# Nanobody design against PhoU

An arginine surrounded by acidic side chains is the most distinctive residue of this largely helical site on PhoU, a phosphate-specific transport system accessory protein from Sphingomonadaceae. All structures and changes in binding described here were computed, and none was checked by experiment.

Target sequence: MNGDAKHTVTAFDDELEALRANILELGWRTSLAMTDAISALENRDQALARQVVTADRETDRLAAEVEAAAVNIIARRAPMADDLRVLVSAIKIAALLERTADYAKNIARRVPSITAKFPKKLRMVIGEMNDAAQAMLSDVVKAYAEADVALANEVCVRDDAVDDMHEALTAMLIEFMIESPDQISQAAHLLFVSKHLERIGDQATNIAEMVSYMATGEQPRIRDTGPDRLAA

Starting nanobody: QVQLVESGGGLVQAGGTLKLSCAASGSISGISLVAWYRQAPGKQRELVASIILDEIINYADSVKGRFTISKDNAENTLYLRMNSLKPEDTAVYYCKAYRRRGGRGAQYWGQGTQVTVSS

Computed backbone of the complex, before any changes:
């Protein structure tokens, strides 16, 4: 009995660490997808765009693996409240990372619709939005890895910067459509790109709230792809 | 590690002009975004104006044509010139900066300056 109990505790810790490692890999793959999607968009690189779309299959598989593993651990080990909170948070964080990667995939899917090089100021803002959203994602994954509630809270307030850039880019794109009506289709696709990047910022704040829940037990606020609908 | 301190607020009659200043303790050259926000009593904080990458200026519809955002990199100061002020412009005005450093984002807020526009 003593040897079995000792091995069971060690095996549980190993399972939790494996789950955590898979979430960190999801974060890394999502960040790569964001970088490659925007590079493909800026360079009109359809081959790189196809690689981003294809690579999303592995992100989907890994997220499903995290969910299945967490559910299996819950069913087999009947974990205490703190460990249960870790496992539930892992399921939700994996789903949020997969959704984030889906937005990057959707950016890549618009690359064939970008038929001409778009103006430098639009490229500058799109690039900066992506870098800001990437910084939020990188920090929230780090906050998860270290159970750093202060860093998670800091990520939540940085969503304002991505939102500000989205508002500016929307105004620039409307002006571009008026000035260049023959490029309205391309400009509409860029508006969707801007919205996808804004959604990625939203997902990063949702992950940050799950990190806080995991560490403190305080119920997270529900956030969606738009304004806080439940508060309205 | 940037500290922001707003000044230049006060009481003004409708139709008047104010110039807000935001002094930064560190360089604001090369900052990704600088902005002015405002919060009226009982309302959510809203964006007023922004400068992105030293080149791209955006204004809220409610202030377009009346307000001008600018910055002086040599003086490390962000400005908001407010003309044709209305009672609806009454709010606490906040300065904001967003910087990326080494792939990390950092956002800084000032403590705010009160603007009151009497009818």
């Amino acid at each position: 009995m003593n040897g079995d109990a000792k091995h069971t505790v060690t095996a549980f810790d190993d399972e939790l660490e494996a789950l955590r490692a898979n979430i960190l890999e999801l974060g890394w793959r999502t960040s790569l997808a964001m970088t490659d999607a925007i590079s493909a968009l800026e360079n009109r690189d359809q081959a790189l765009a196809r690689q981003v779309v294809t690579a999303d299959r592995e992100t989907d598989r890994l997220a499903a693996e995290v969910e299945a593993a967490a559910v299996n651990i819950i069913a087999r080990r009947a974990p205490m409240a703190d460990d249960l909170r870790v496992l539930v948070s892992a399921i939700k964080i994996a789903a949020l990372l997969e959704r984030t990667a889906d937005y990057a995939k959707n950016i890549a899917r618009r690359v064939p619709s970008i038929t001409a090089k778009f103006p430098k100021k639009l490229r500058m803002v799109i690039g900066e939005m992506n870098d800001a959203a990437q910084a939020m994602l990188s920090d929230v994954v780090k906050a998860y890895a270290e159970a750093d509630v202060a860093l998670a809270n800091e990520v939540c307030v940085r969503d304002d910067a991505v939102d500000d850039m989205h508002e500016a880019l929307t105004a620039m794109l409307i002006e571009f459509m008026i000035e260049s009506p023959d490029q309205i289709s391309q400009a509409a696709h860029l508006l969707f790109v801007s919205k996808h990047l804004e959604r990625i910022g939203d997902q990063a704040t949702n992950i940050a709230e799950m990190v806080s829940y995991m560490a403190t037990g305080e119920q997270p606020r529900i956030r969606d792809t738009g304004p806080d609908r439940l508060a309205a | 590690q940037v500290q922001l301190v707003e000044s230049g607020g006060g009481l003004v009659q409708a139709g008047g002009t104010l110039k807000l200043s935001c002094a930064a303790s560190g360089s604001i050259s090369g900052i990704s975004l600088v902005a002015w926000y405002r919060q009226a009593p009982g309302k959510q904080r809203e964006l007023v104006a922004s400068i992105i990458l030293d080149e791209i200026i955006n204004y809220a519809d409610s202030v377009k044509g009346r307000f001008t955002i600018s910055k002086d990199n040599a003086e490390n100061t962000l400005y908001l010139r407010m003309n044709s002020l209305k009672p609806e412009d009454t709010a606490v005005y906040y300065c904001k900066a967003y910087r990326r450093r080494g792939g990390r984002g950092a956002q800084y807020w000032g403590q705010g300056t009160q603007v009151t526009v009497s009818s």

Residues were numbered sequentially along each chain, not by an antibody scheme. In the starting model, the binder's CDR3 lay against that arginine, Arg158, while CDR2 covered a hydrophobic patch that included the target's Met124, Met165 and Met172. Each mutation was made in the binder and judged against the best design so far.

Mutant 1. Consider Ile52Leu, which was predicted to worsen binding greatly. Ile52 in CDR2 had packed against the target's Met165, and with leucine the complex could not be modelled reliably. Both side chains are hydrophobic and equal in size, so the position of the branch may have mattered. Isoleucine stayed.

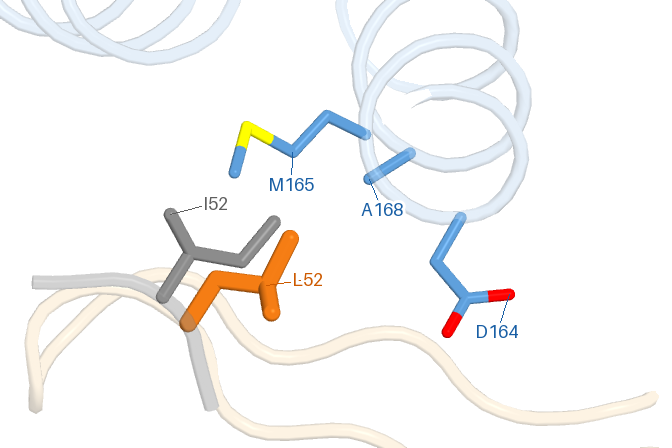
Ile52Leu near the target's Asp164, Met165 and Ala168, with the old side chain gray, the new one orange and target residues blue. Here and below, any dashes link polar atoms that lie close in one sampled model; the text goes by what most predictions agree on, which may be fewer bonds.

Mutant 2. Val34Leu probably improved binding, according to the model, and was kept. Neither side chain at this CDR1 position made a lasting contact with PhoU, but the binder's Arg104 gained a salt bridge to the target's Glu154. The larger leucine may have acted indirectly, by adjusting how the loops sat.

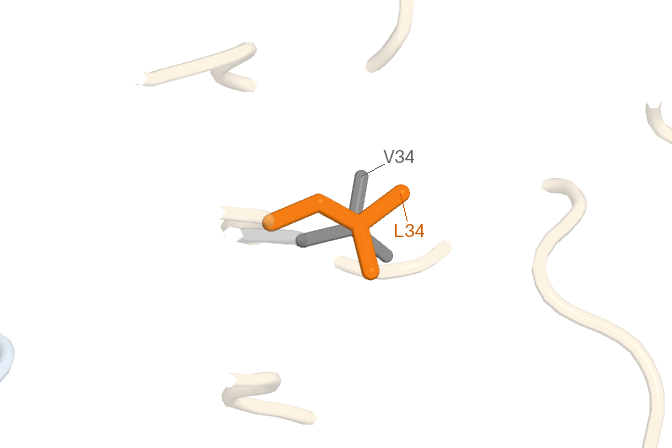
Val34Leu, with no target residue near enough to be drawn.

Mutant 3. Due to Gln107Glu, the modelled interaction was severely undermined, and the mutation was dropped. Gln107 in CDR3 had hydrogen-bonded to the target's backbone at Val157 and Ala161 and rested on Arg158, whereas glutamate held no consistent contact. A likely cause was the loss of the amide, since a carboxylate cannot donate a hydrogen bond to a backbone carbonyl.

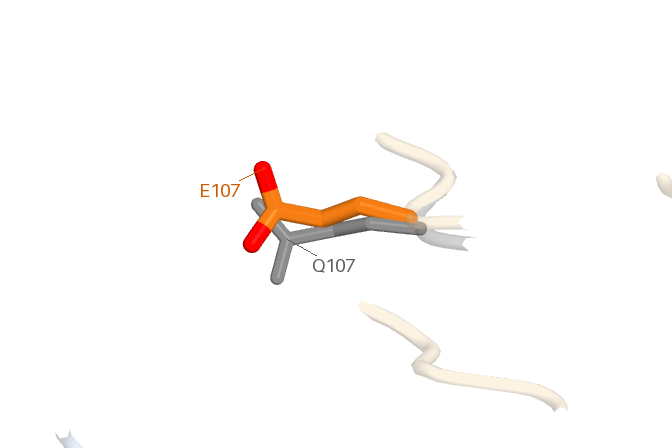
Gln107Glu, with the old binder laid onto the new pose and no target residue within drawing range.

Mutant 4. The predicted grip of the Arg100His mutant on the target loosened, so arginine stayed. Arg100 in CDR3 had formed salt bridges with the target's Glu128 and Asp131. Histidine still touched Asp131 and hydrogen-bonded to Glu128, but both bridges were gone, as might be expected of a shorter, mostly neutral side chain.

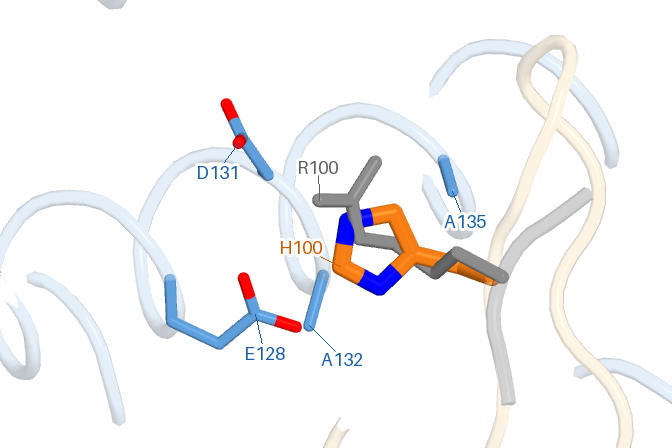
Arg100His beside the target's Glu128, Asp131, Ala132 and Ala135.

Mutant 5. Per the model, Gly105Met probably lowered affinity by a wide margin, and it was discarded. The backbone of Gly105 in CDR3 had hydrogen-bonded to the target's Arg158, but the mutant had no dependable docked structure. A side chain may have crowded the helix or disfavored a loop shape that glycine allowed.

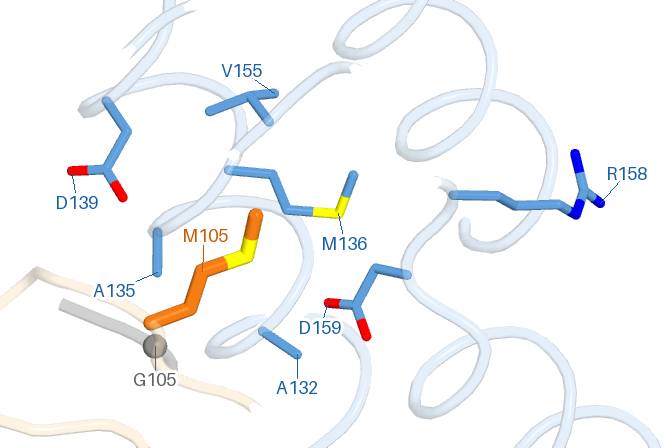
Gly105Met among target residues including Ala135, Asp139 and Arg158.

Mutant 6. With Ser32Tyr in place, the binder was predicted to fall far short of the best design so far, which was retained. Ser32 in CDR1 had sat against the target's Glu128 and hydrogen-bonded to it. Tyrosine gave no convincing binding mode, perhaps because its ring needed more room and carried the hydroxyl too far out.

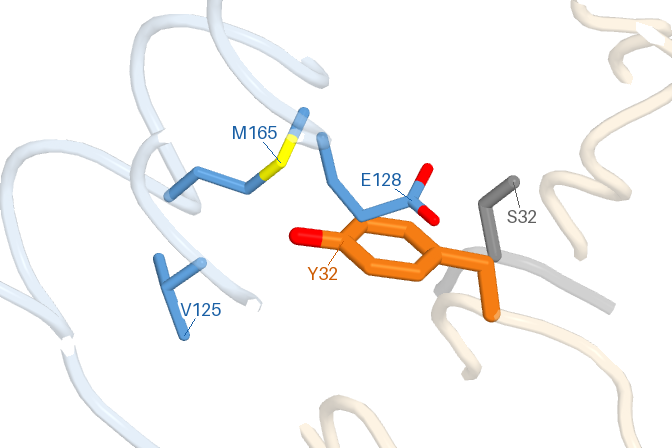
Ser32Tyr near the target's Val125, Glu128 and Met165.

Mutant 7. Consider Arg100Asn, which made computed binding much worse and was set aside. Arginine had bridged the target's Glu128 and Asp131, whereas asparagine left the binder's placement uncertain. A short, uncharged amide was presumably a poor substitute for the guanidinium group.

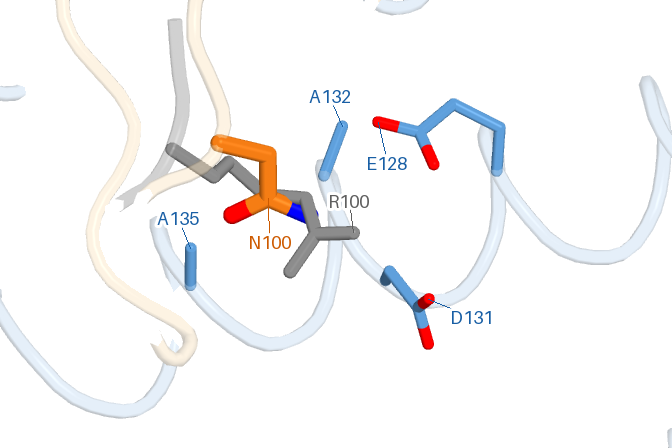
Arg100Asn beside the target's Glu128, Asp131, Ala132 and Ala135.

Mutant 8. Ala106Tyr probably improved binding in the model and was carried forward with Val34Leu. Alanine and tyrosine at this CDR3 position both only grazed the target's Arg158, and the binder's Glu55 lost its contact with the target's Met124. The contacts did not explain the gain.

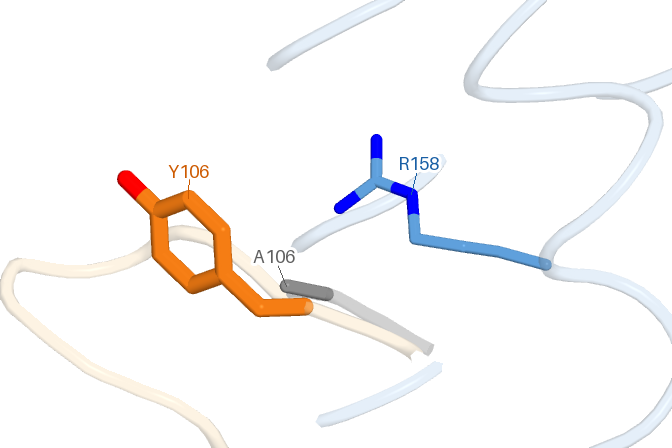
Ala106Tyr next to the target's Arg158.

Mutant 9. Due to Tyr98Trp, the predicted interaction was badly undermined, so tyrosine remained. Tyr98 in CDR3 had nestled against the target's Ala132, Ala161 and Met165, and no trustworthy complex emerged with tryptophan. The two small alanines may have left a hollow that suited one ring but not a fused pair.

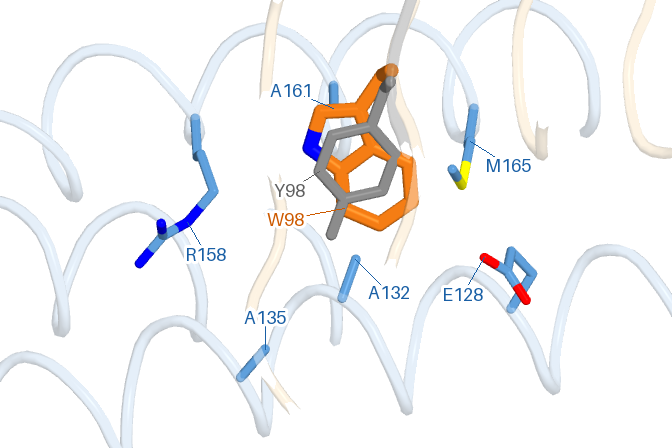
Tyr98Trp among target residues including Ala132, Ala161 and Met165.

Mutant 10. The modelled grip of the Arg100Lys mutant loosened sharply, and it was not kept. Lysine preserved both salt bridges, to the target's Glu128 and Asp131, and packed against both residues, so the contacts did not account for the loss. Lysine fared worse than histidine had, suggesting that the shape and hydrogen bonding of arginine mattered beyond its charge.

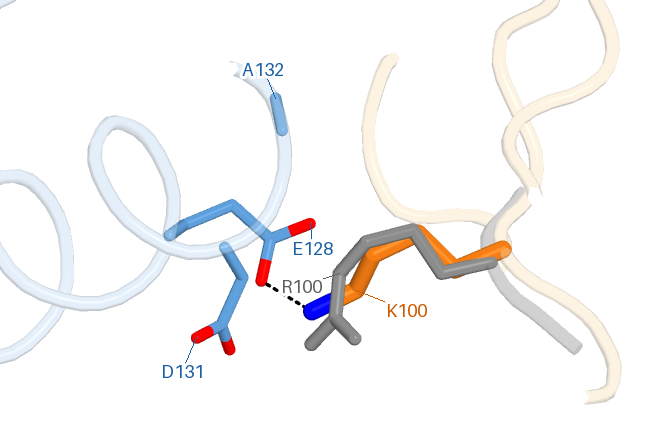
Arg100Lys beside the target's Glu128, Asp131 and Ala132.

Mutant 11. Per the model, Arg104Glu probably lowered affinity, and arginine was retained. Arg104 in CDR3 had paired with the target's Asp139 and Glu154, despite lying near the like charge of Arg158. Glutamate formed a salt bridge with the target's Lys142 instead, which apparently did not make up for the two it gave up.

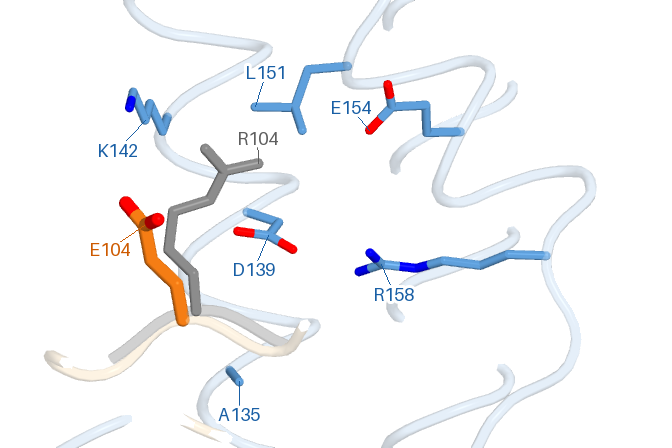
Arg104Glu among target residues including Asp139, Lys142, Glu154 and Arg158.

Mutant 12. With Tyr98Val in place, the binder was computed to perform far below the best design so far, which stood. Tyrosine had covered the target's Ala132, Ala161 and Met165, while the valine mutant could not be placed with confidence. Valine was probably too short to fill that space. Together with the tryptophan result, this pointed to a close fit around tyrosine.

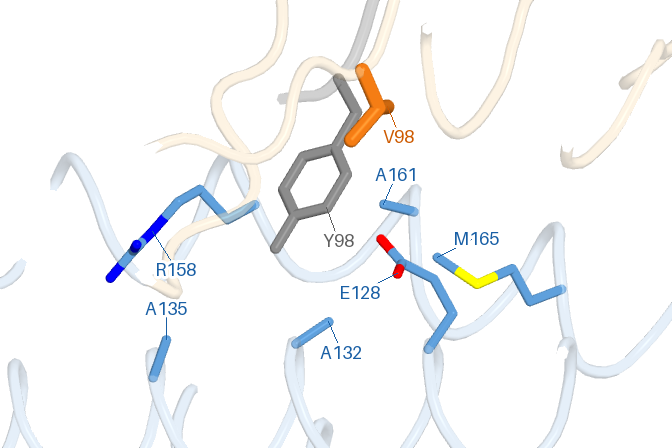
Tyr98Val among target residues including Ala132, Ala161 and Met165.

Mutant 13. Consider Ser32Tyr, now on the design carrying Ala106Tyr, where it again greatly worsened predicted binding and was dropped. Serine had still been hydrogen-bonded to the target's Glu128, and tyrosine once more produced no reliable complex. The repeat was consistent with a shortage of room at this position.

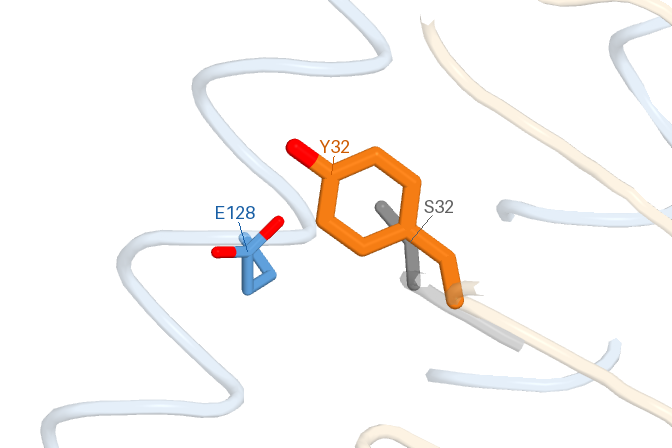
Ser32Tyr next to the target's Glu128.

Mutant 14. Gly105Ala probably impaired binding severely, by the model's estimate, so glycine stayed. Alanine kept the backbone hydrogen bond to the target's Arg158 and also packed against that residue, while the binder's Gln107 gained contact with the target's Val157. These added contacts gave no reason for the loss. Given the methionine result, the loop may have needed glycine's backbone freedom or lack of bulk.

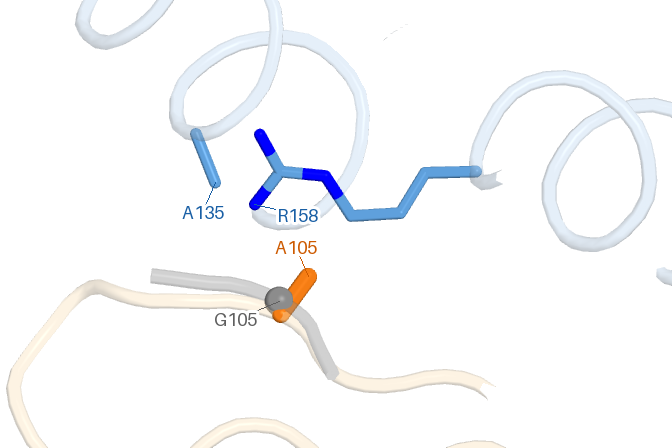
Gly105Ala near the target's Ala135 and Arg158.

Mutant 15. Due to Arg101Val, the predicted interaction was reinforced, and the mutation joined Val34Leu/Ala106Tyr. Neither residue at this CDR3 position touched PhoU consistently, although the binder's Glu55 regained its contact with the target's Met124. Valine may have steadied the loop, but the contacts offered no direct explanation.

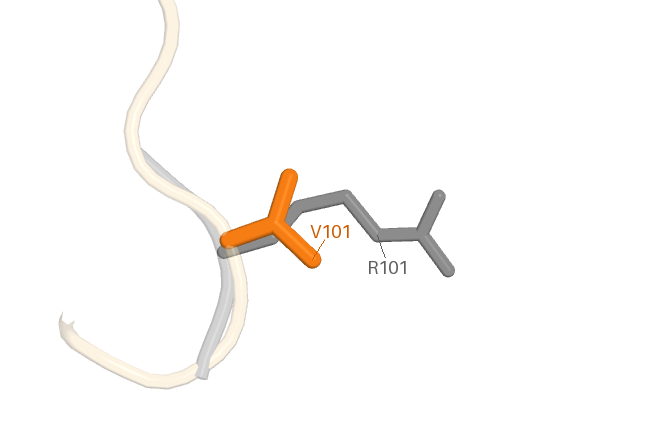
Arg101Val, with no target residue close enough to appear.

Mutant 16. The computed grip of the Ile56Glu mutant loosened greatly, and isoleucine was kept. Ile56 in CDR2 had packed against the target's Lys121, Met124, Val125 and Met172. Glutamate held on to only Lys121 and Met172, without forming a salt bridge, and the binder's Glu55 lost Met124. A charged group probably suited this mostly nonpolar patch poorly.

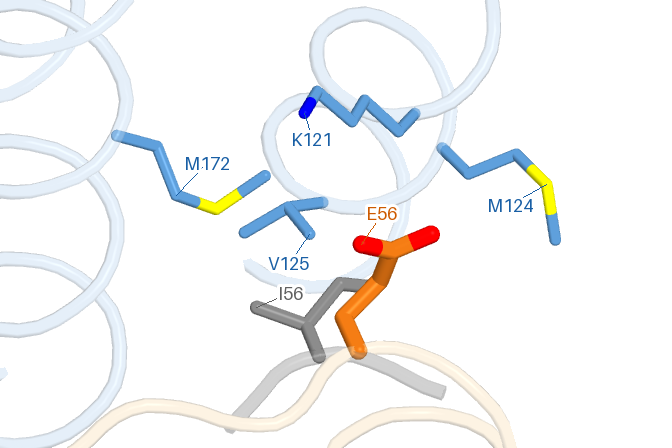
Ile56Glu among the target's Lys121, Met124, Val125 and Met172.

The best design overall was Val34Leu/Arg101Val/Ala106Tyr, which was predicted to bind far better than the starting nanobody and had a confidently modelled interface.

Final nanobody: QVQLVESGGGLVQAGGTLKLSCAASGSISGISLLAWYRQAPGKQRELVASIILDEIINYADSVKGRFTISKDNAENTLYLRMNSLKPEDTAVYYCKAYRRVGGRGYQYWGQGTQVTVSS

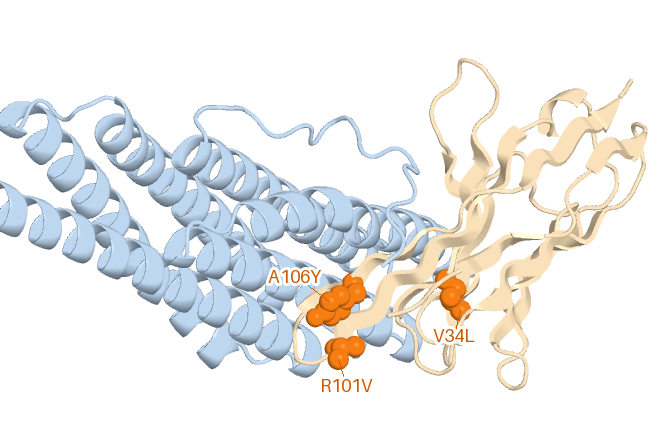
The whole final complex, with the target pale blue, the binder pale orange and the side chains that differ from the start as orange spheres.

In the final model, the binder's Tyr37 and Lys96 still engaged the target's Asp164. The framework residue Arg45 had left the target's Asp160 and joined the binder's Tyr94 and Trp109 against the target's Pro227. None of these positions was mutated, so their importance remained untested.

Overall, the predictions favored arginines at binder positions 100 and 104, facing the target's acidic pairs Glu128/Asp131 and Asp139/Glu154. Around the target's Arg158, they favored glycine at binder position 105 and a glutamine at 107 that could hydrogen-bond to the helix backbone. The nonpolar surface was best matched by the binder's Tyr98, Ile52 and Ile56, and the target's Glu128 by the small, polar Ser32. The changes to avoid were acids at 56, 104 or 107, added bulk at 32 or 105, a larger or smaller residue at 98, and even conservative swaps at 52 or 100. All the predicted gains came at positions 34, 101 and 106, which made little or no direct contact with PhoU.